Designing a minibinder against ribosomal protein L22e

The target is L22e from Basidiomycota, a protein of the large ribosomal subunit. Its binding site is formed mostly by loops, with contributions from helices and strands, and mixes nonpolar, polar and charged side chains. Every structure and outcome here is a computational prediction, and none comes from an experiment.

Target sequence: MVRSSPPTHVPLASPKITSSKTAPAHKFYVDASVPVNDSVFDLAAFEKFLHDRIKVDGKPGQLGDVVSVQKEGAKIVLTSSIPFSKRYLKYLTKKHLKKNSFENFLRVVATSKDTYSLKYFKVDQDEAEDEELA

Starting binder sequence: NMFEKIRRYLKEILSVIQGSEDPDSYEVIRMLEDMVRNVDIEADEDVGQFLESVMDYKKEIMNASEEEKKALLKNLALMIMMMLKILDRIIAHQ

Structure prediction before any mutation:
């Protein structure tokens, strides 16, 4: 019987092929260019906040290989190979604004299918899209 | 007009915060209180809501440790800068 034969246990790589988790299924953006260009928004602090608060398997701050949060210019780029909703990103963004007492100055606007933008209340000329599209 | 009066107050407060590496939080708090006493916050509902937000933030500064106050004043400067952007647009539309 060879079932317990020395499988060479070399399956050192085969079982880890579960790295199929590396294929991003979702990509979202938070465009903070307006307040960043005005020097009133710390994009690095927001990136760290997202890293620390996003839950994977119920555990915050442990993104591993399945969720990536990166800065690209004045934008946050979030990629995920696990289920991740655009509304969850909006919720976290609003939570960050509230934590810094910015919730009455900046609002989170869906500007496209995959993008939220930070806009000033009352004065942004592009405010035609105050919608919840996710 | 009232929006320009508020803008002038906020610019003075911002100058105090940004003019020193260790701004006097007591002076900033007093200037905020003076502004609210000397302007008609009912002139615009959204501006009034902003001023309430700033005054609530003042309470956080008052209750903070001395180390925390420096970071809170820096954040207040950001809030003031955002309000100045909003006010500039409001005034330009008049």
């Amino acid at each position: 019987m060879v079932r317990s034969s020395p499988p060479t246990h070399v399956p050192l790589a085969s079982p880890k092929i579960t790295s199929s988790k590396t294929a991003p299924a979702h990509k979202f953006y938070v465009d903070a260019s307006v307040p960043v260009n005005d020097s009133v928004f710390d994009l690095a602090a927001f990136e760290k906040f997202l890293h620390d608060r996003i839950k994977v398997d119920g555990k915050p701050g442990q993104l591993g290989d399945v969720v990536s949060v990166q800065k690209e210019g004045a934008k946050i780029v979030l990629t995920s190979s696990i289920p991740f909703s655009k509304r969850y990103l909006k919720y976290l963004t609003k939570k960050h604004l509230k934590k810094n007492s910015f919730e009455n100055f900046l609002r989170v606007v869906a500007t496209s299918k995959d993008t939220y933008s930070l806009k000033y209340f009352k004065v942004d000329q592009d405010e035609a899209e105050d919608e919840e599209l996710a | 007009n009232m929006f320009e009066k508020i803008r002038r107050y906020l610019k003075e407060i911002l100058s105090v915060i940004q003019g020193s590496e260790d701004p006097d939080s007591y002076e900033v708090i007093r200037m905020l209180e003076d502004m609210v006493r000397n302007v008609d916050i009912e002139a615009d509902e959204d501006v009034g809501q902003f001023l309430e937000s700033v005054m609530d933030y003042k309470k956080e500064i008052m209750n903070a440790s001395e180390e925390e106050k420096k970071a809170l004043l820096k954040n207040l400067a950001l809030m003031i800068m955002m309000m100045l952007k909003i006010l500039d647009r409001i005034i330009a539309h008049q």

The binder is a helical protein of 94 residues that faces the target mainly with its third and fourth helices. Each round makes one mutation in the best design so far, and only an improvement is carried forward.

1. The first round puts histidine in place of Asn75, a helix 4 residue that hydrogen-bonds to the backbone of target Asn100 and touches target Phe102. The variant is predicted to bind neither more strongly nor more weakly than the starting design. Histidine keeps both interactions and also rests against Asn100, so it seems to do much the same job. Asn75 stays.

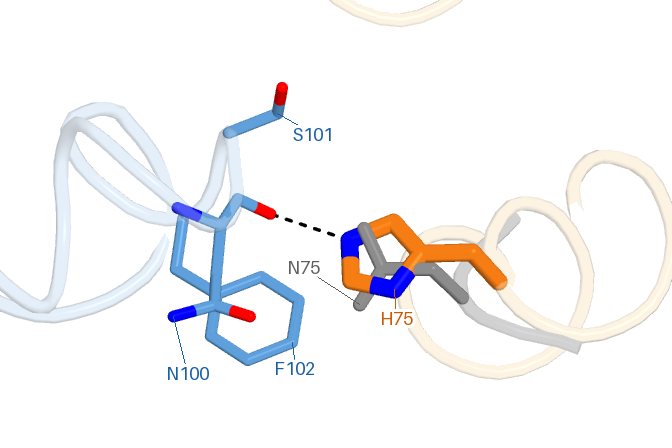
Histidine (orange) in place of Asn75 (gray), with target Asn100, Ser101 and Phe102 in blue. The close-ups each come from a single predicted structure, whose polar contacts are dashed; only those that persist from model to model count as bonds in the text.

2. Next comes tryptophan in place of Leu78, which lies on helix 4 against target Val40 and Phe102. With this mutation, the predicted verdict is a large impairment of binding. No reliable bound arrangement emerges, so there are no new contacts to read. The bulky ring may not fit where leucine does, and Leu78 is kept.

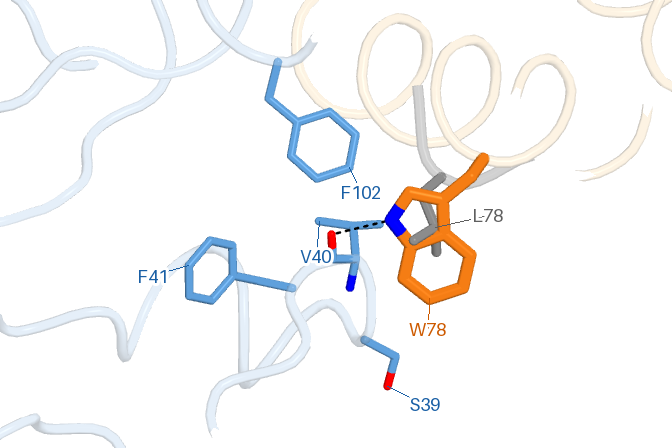
Tryptophan in place of Leu78, near target Val40 and Phe102.

3. Leucine in place of Ile86 alters a helix 4 contact with target Phe105, Tyr120 and Val123. Computed affinity turns out far lower, and the binder can no longer be placed with confidence. Because the two side chains are isomers, the loss suggests that shape matters here, perhaps isoleucine's branch close to the backbone. Ile86 remains.

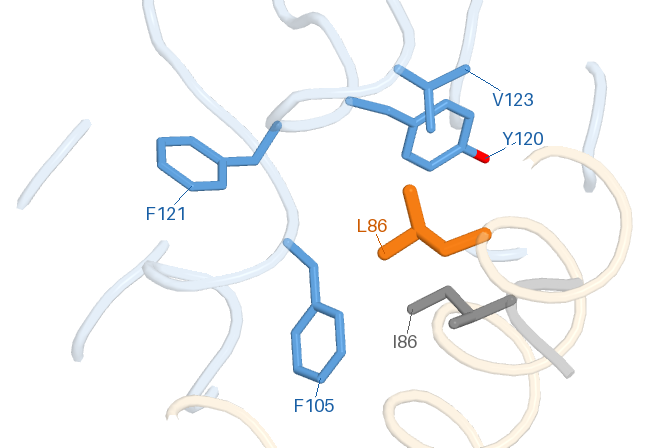
Leucine in place of Ile86, near target Phe105, Tyr120 and Val123.

4. On helix 3, lysine goes in place of Tyr57, which leans on target Ser101. Predicted binding is improved, and Lys57 is carried forward. Lysine forms a hydrogen bond to Ser101, while binder Ser53 gains contact with target Phe105. A flexible hydrogen-bond donor probably suits the small, polar serine better than an aromatic ring does.

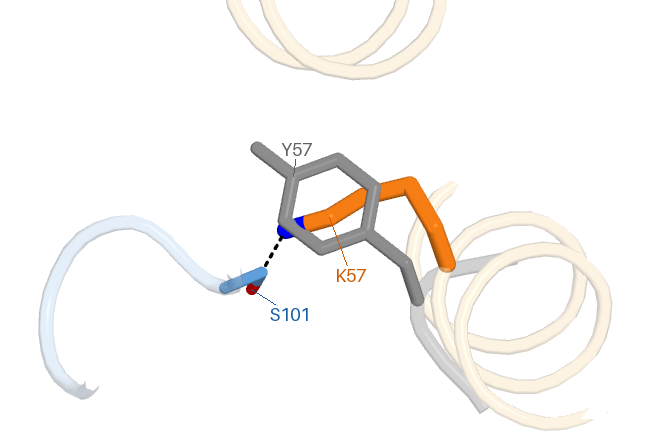
Lysine in place of Tyr57, beside target Ser101.

5. This round tries leucine in place of Asp46, a helix 3 residue that touches target Lys122 and forms a salt bridge with it. Built from the best design so far, the variant is modelled as about an equal binder. Leucine loses the bridge but lies against target Phe121 and Lys122, so nonpolar contact may offset the missing charge pair. Asp46 stays.

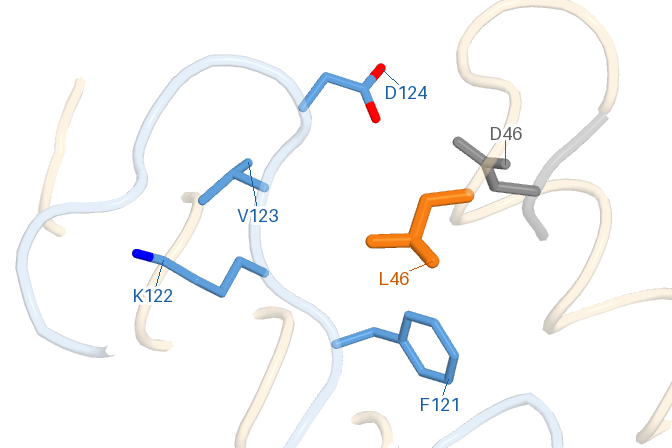
Leucine in place of Asp46, near target Phe121 and Lys122.

6. Lysine in place of Gln49 changes a helix 3 residue that both touches and hydrogen-bonds to target Asn104. The computed verdict for binding is improvement, and Lys49 joins Lys57. Lysine still touches Asn104 but loses the hydrogen bond, so the contacts do not explain the gain.

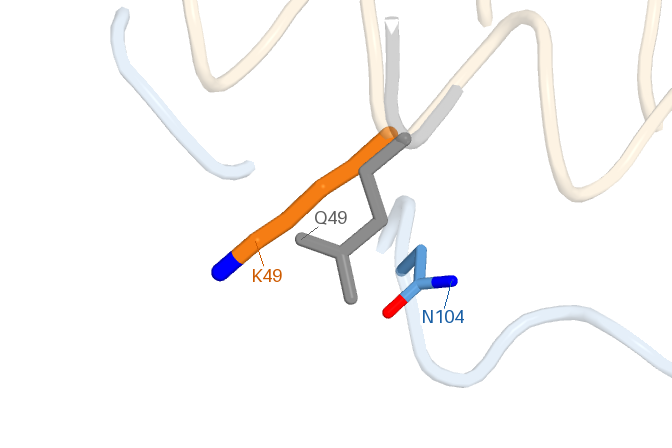
Lysine in place of Gln49, beside target Asn104.

7. On helix 4, isoleucine goes in place of Met83, which rests on target Phe105. Predicted affinity comes out essentially unchanged. Isoleucine reaches the same ring, suggesting that this contact does not depend on methionine's length or sulfur. Met83 is retained.

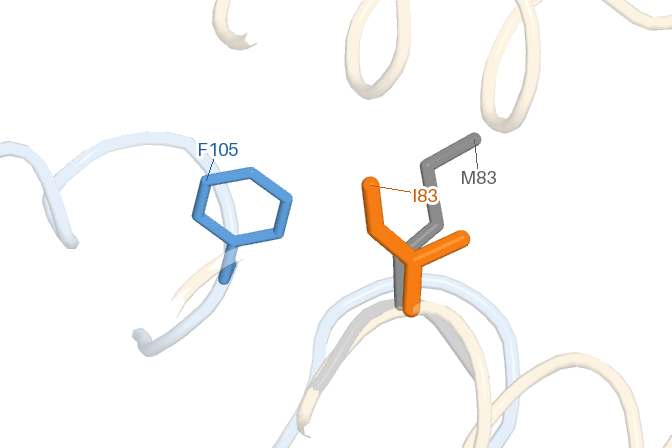
Isoleucine in place of Met83, beside target Phe105.

8. Phenylalanine in place of Leu78 revisits the contact with target Val40 and Phe102. Modelled binding is severely impaired, and Leu78 stays. The new ring meets Phe102 but loses Val40. Together with the tryptophan result, this suggests that a compact aliphatic side chain fits against both partners in a way that larger, flat rings cannot.

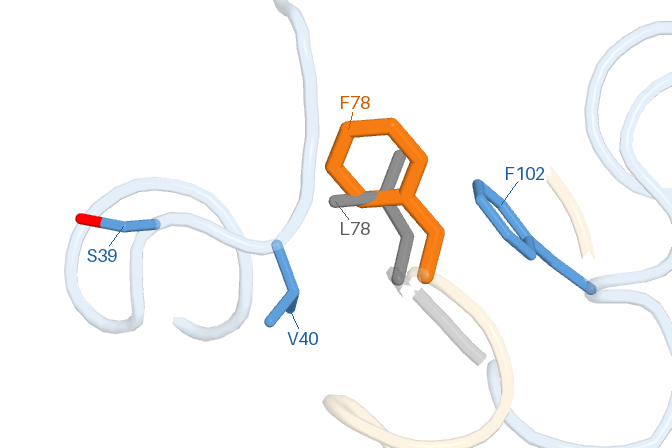
Phenylalanine in place of Leu78, near target Ser39, Val40 and Phe102.

9. Next is glutamine in place of Met79, which reaches from helix 4 to target Ser101, Phe102 and Phe105. The variant is expected to be neither stronger nor weaker than the best design so far. Glutamine keeps Phe105, gives up Phe102 and hydrogen-bonds to the backbone of Ser101. The polar bond plausibly makes up for the lost packing. Met79 remains.

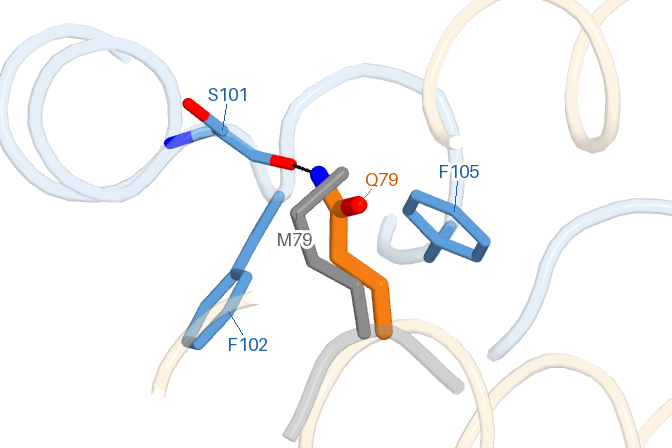
Glutamine in place of Met79, near target Ser101, Phe102 and Phe105.

10. Toward the end of helix 4, tyrosine goes in place of Arg89, which touches target Val123. With this mutation, the prediction is stronger binding, and Tyr89 is carried forward. Tyrosine contacts both Lys122 and Val123 of the target, and binder Ile86 now reaches Lys122 too. The ring may offer a surface for that lysine's hydrocarbon stem, and removing a nearby positive charge may also help.

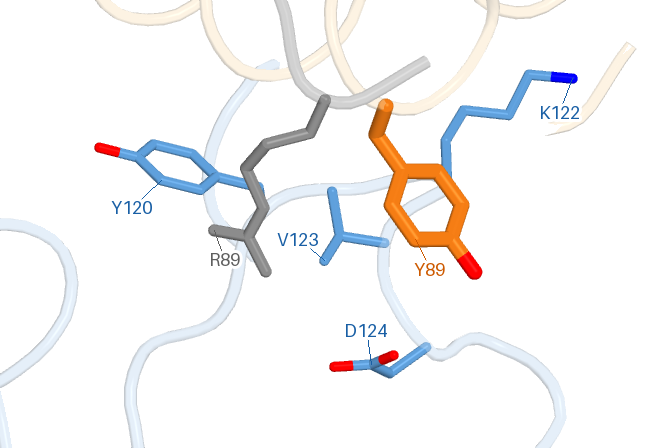
Tyrosine in place of Arg89, near target Lys122 and Val123.

11. Leucine in place of Met83 again varies a contact with target Phe105. Computed affinity turns out about the same, so Met83 stays. Leucine keeps that contact, as isoleucine does. Elsewhere, binder Asp46 picks up target Phe121 and binder Lys49 settles against target Asn104, while binder Asp44 loses its salt bridge to target Lys122. These shifts may cancel out.

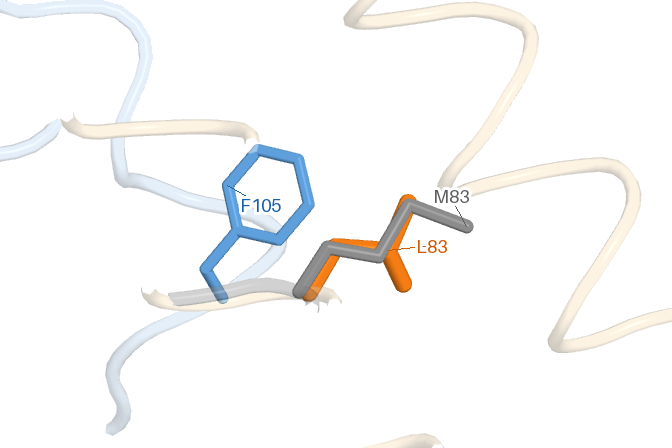
Leucine in place of Met83, beside target Phe105.

12. On helix 3, leucine goes in place of Val54, which only grazes target Phe105. Predicted binding is preserved. The longer side chain still just brushes the ring, so it apparently adds little useful surface. Val54 is kept.

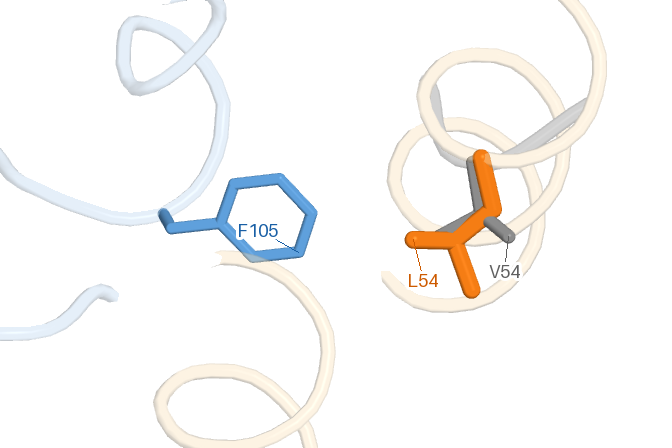
Leucine in place of Val54, near target Phe105.

13. Aspartate in place of Tyr26 changes a helix 2 position with no lasting target contact. The resulting variant is predicted to match the best design so far. Aspartate also stays clear of the target, which probably explains why so different a side chain matters so little. Tyr26 remains.

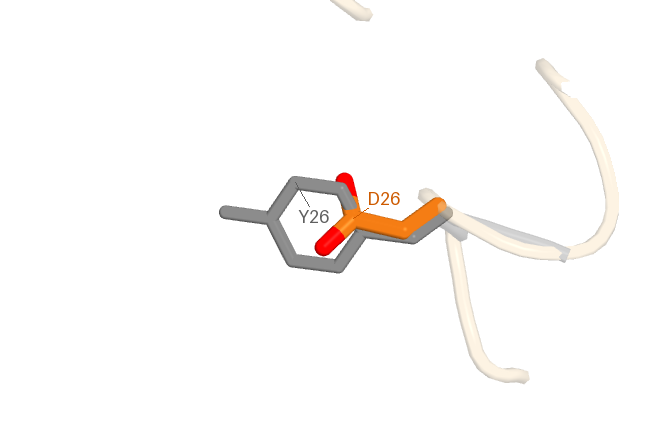
Aspartate in place of Tyr26, with no target residue close enough to show.

14. This round puts asparagine in place of Glu52, a helix 3 residue without a consistent partner on the target. The computed verdict is no real change in binding. Asparagine finds no partner either, so the negative charge here seems dispensable. Glu52 stays.

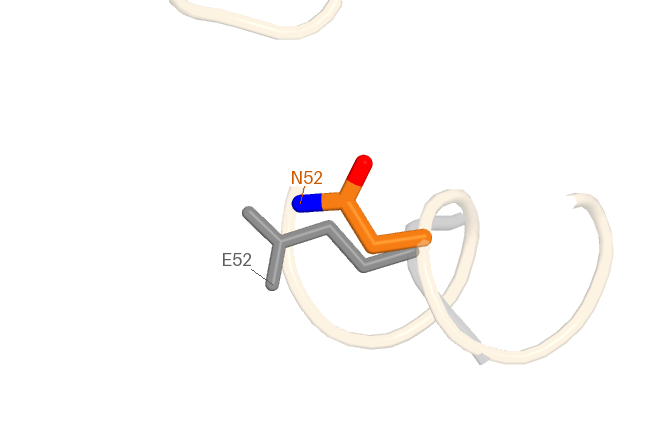
Asparagine in place of Glu52, with no target residue near enough to draw.

15. Valine goes in place of Phe50, whose ring extends from helix 3 to target Asn104, Phe105 and Phe121. Modelled affinity proves about equal, and Phe50 is retained. Valine keeps both target phenylalanines but loses Asn104. Binder Asp46, Lys49 and Val54 gain contact with target Phe121, Asn104 and Phe105, respectively. Meanwhile, binder Asp44 loses its salt bridge, and binder Ile86 parts from target Tyr120 and Lys122. The interface seems to compensate by resettling around the smaller residue.

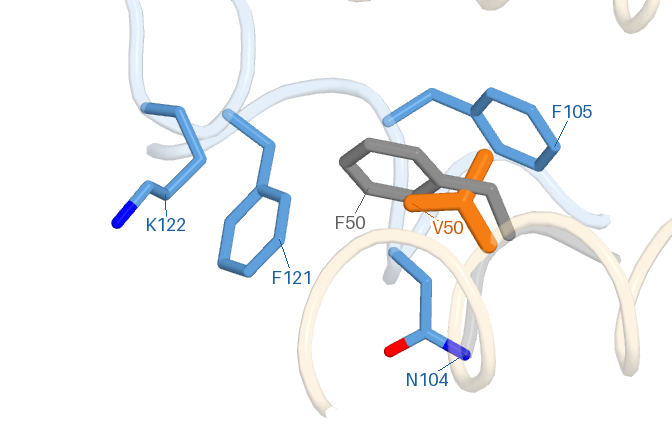
Valine in place of Phe50, near target Asn104, Phe105 and Phe121.

16. Next comes phenylalanine in place of Met82, a helix 4 residue nestled among target Val40, Phe102, Phe105, Leu106 and Tyr120. Predicted binding is greatly impaired, so Met82 stays. No dependable model of the complex results. A rigid ring may be unable to follow a space that flexible methionine can fill.

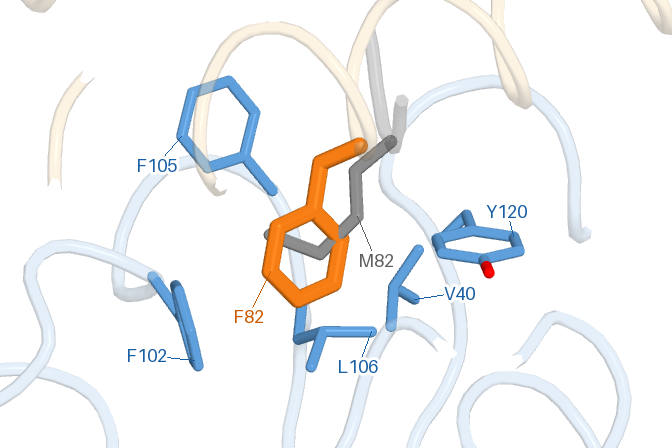
Phenylalanine in place of Met82, among target Val40, Phe102, Phe105, Leu106 and Tyr120.

17. Arginine in place of Lys85 changes a helix 4 residue that touches target Asp38 and Tyr120, forming a salt bridge with the aspartate. This variant is computed to bind about as well as the best design so far. Arginine reproduces these interactions, suggesting that either long, positive side chain serves. Lys85 is kept.

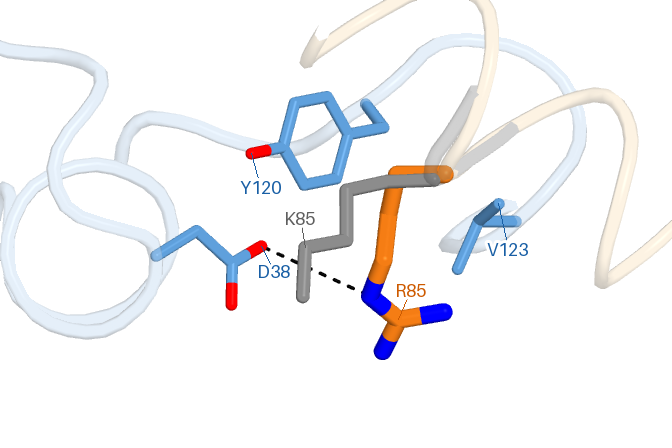
Arginine in place of Lys85, near target Asp38 and Tyr120.

18. Valine in place of Met82 returns to the cluster of target Val40, Phe102, Phe105, Leu106 and Tyr120. The predicted verdict is much weaker binding, and Met82 remains. Valine keeps the other partners but misses Leu106. Binder Phe50 also loses target Phe121, and binder Met79 loses target Phe102. Since phenylalanine fares badly too, the position probably needs both reach and flexibility.

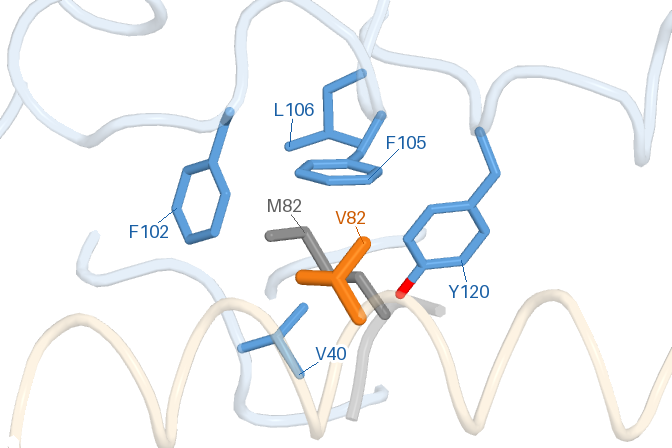
Valine in place of Met82, among target Val40, Phe102, Phe105, Leu106 and Tyr120.

The best design overall has lysine in place of Gln49, lysine in place of Tyr57 and tyrosine in place of Arg89. It is predicted to bind far better than the starting design, and its interface is modelled with confidence.

Final binder sequence: NMFEKIRRYLKEILSVIQGSEDPDSYEVIRMLEDMVRNVDIEADEDVGKFLESVMDKKKEIMNASEEEKKALLKNLALMIMMMLKILDYIIAHQ

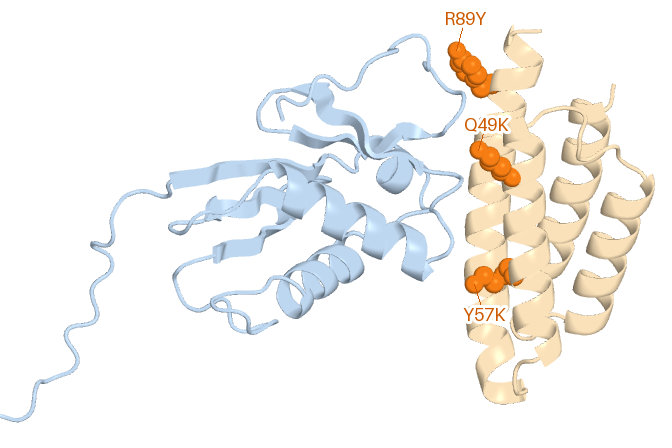
The final complex, with the target pale blue, the binder pale orange and the side chains that differ from the start as orange spheres.

For this target, the predictions favor a closely fitted nonpolar core on binder helix 4: Leu78 against target Val40 and Phe102, Met82 reaching target Leu106, and Ile86 against target Phe105 and Tyr120. Being hydrophobic appears insufficient here. They argue against aromatic rings at binder positions 78 and 82, a short valine at 82, and even leucine at 86.

Around that core, they favor a binder lysine at 57 to hydrogen-bond with target Ser101, a tyrosine at 89 against target Lys122 and Val123, and a lysine at 49, for reasons that remain unclear.

Other binder positions allow more choice, at least one mutation at a time. Position 85 takes lysine or arginine opposite target Asp38, positions 50 and 83 accept different nonpolar shapes against target Phe105, and position 75 keeps its hydrogen bond with asparagine or histidine. Positions 46 and 79 can trade between polar bonds and packing with little change in predicted binding.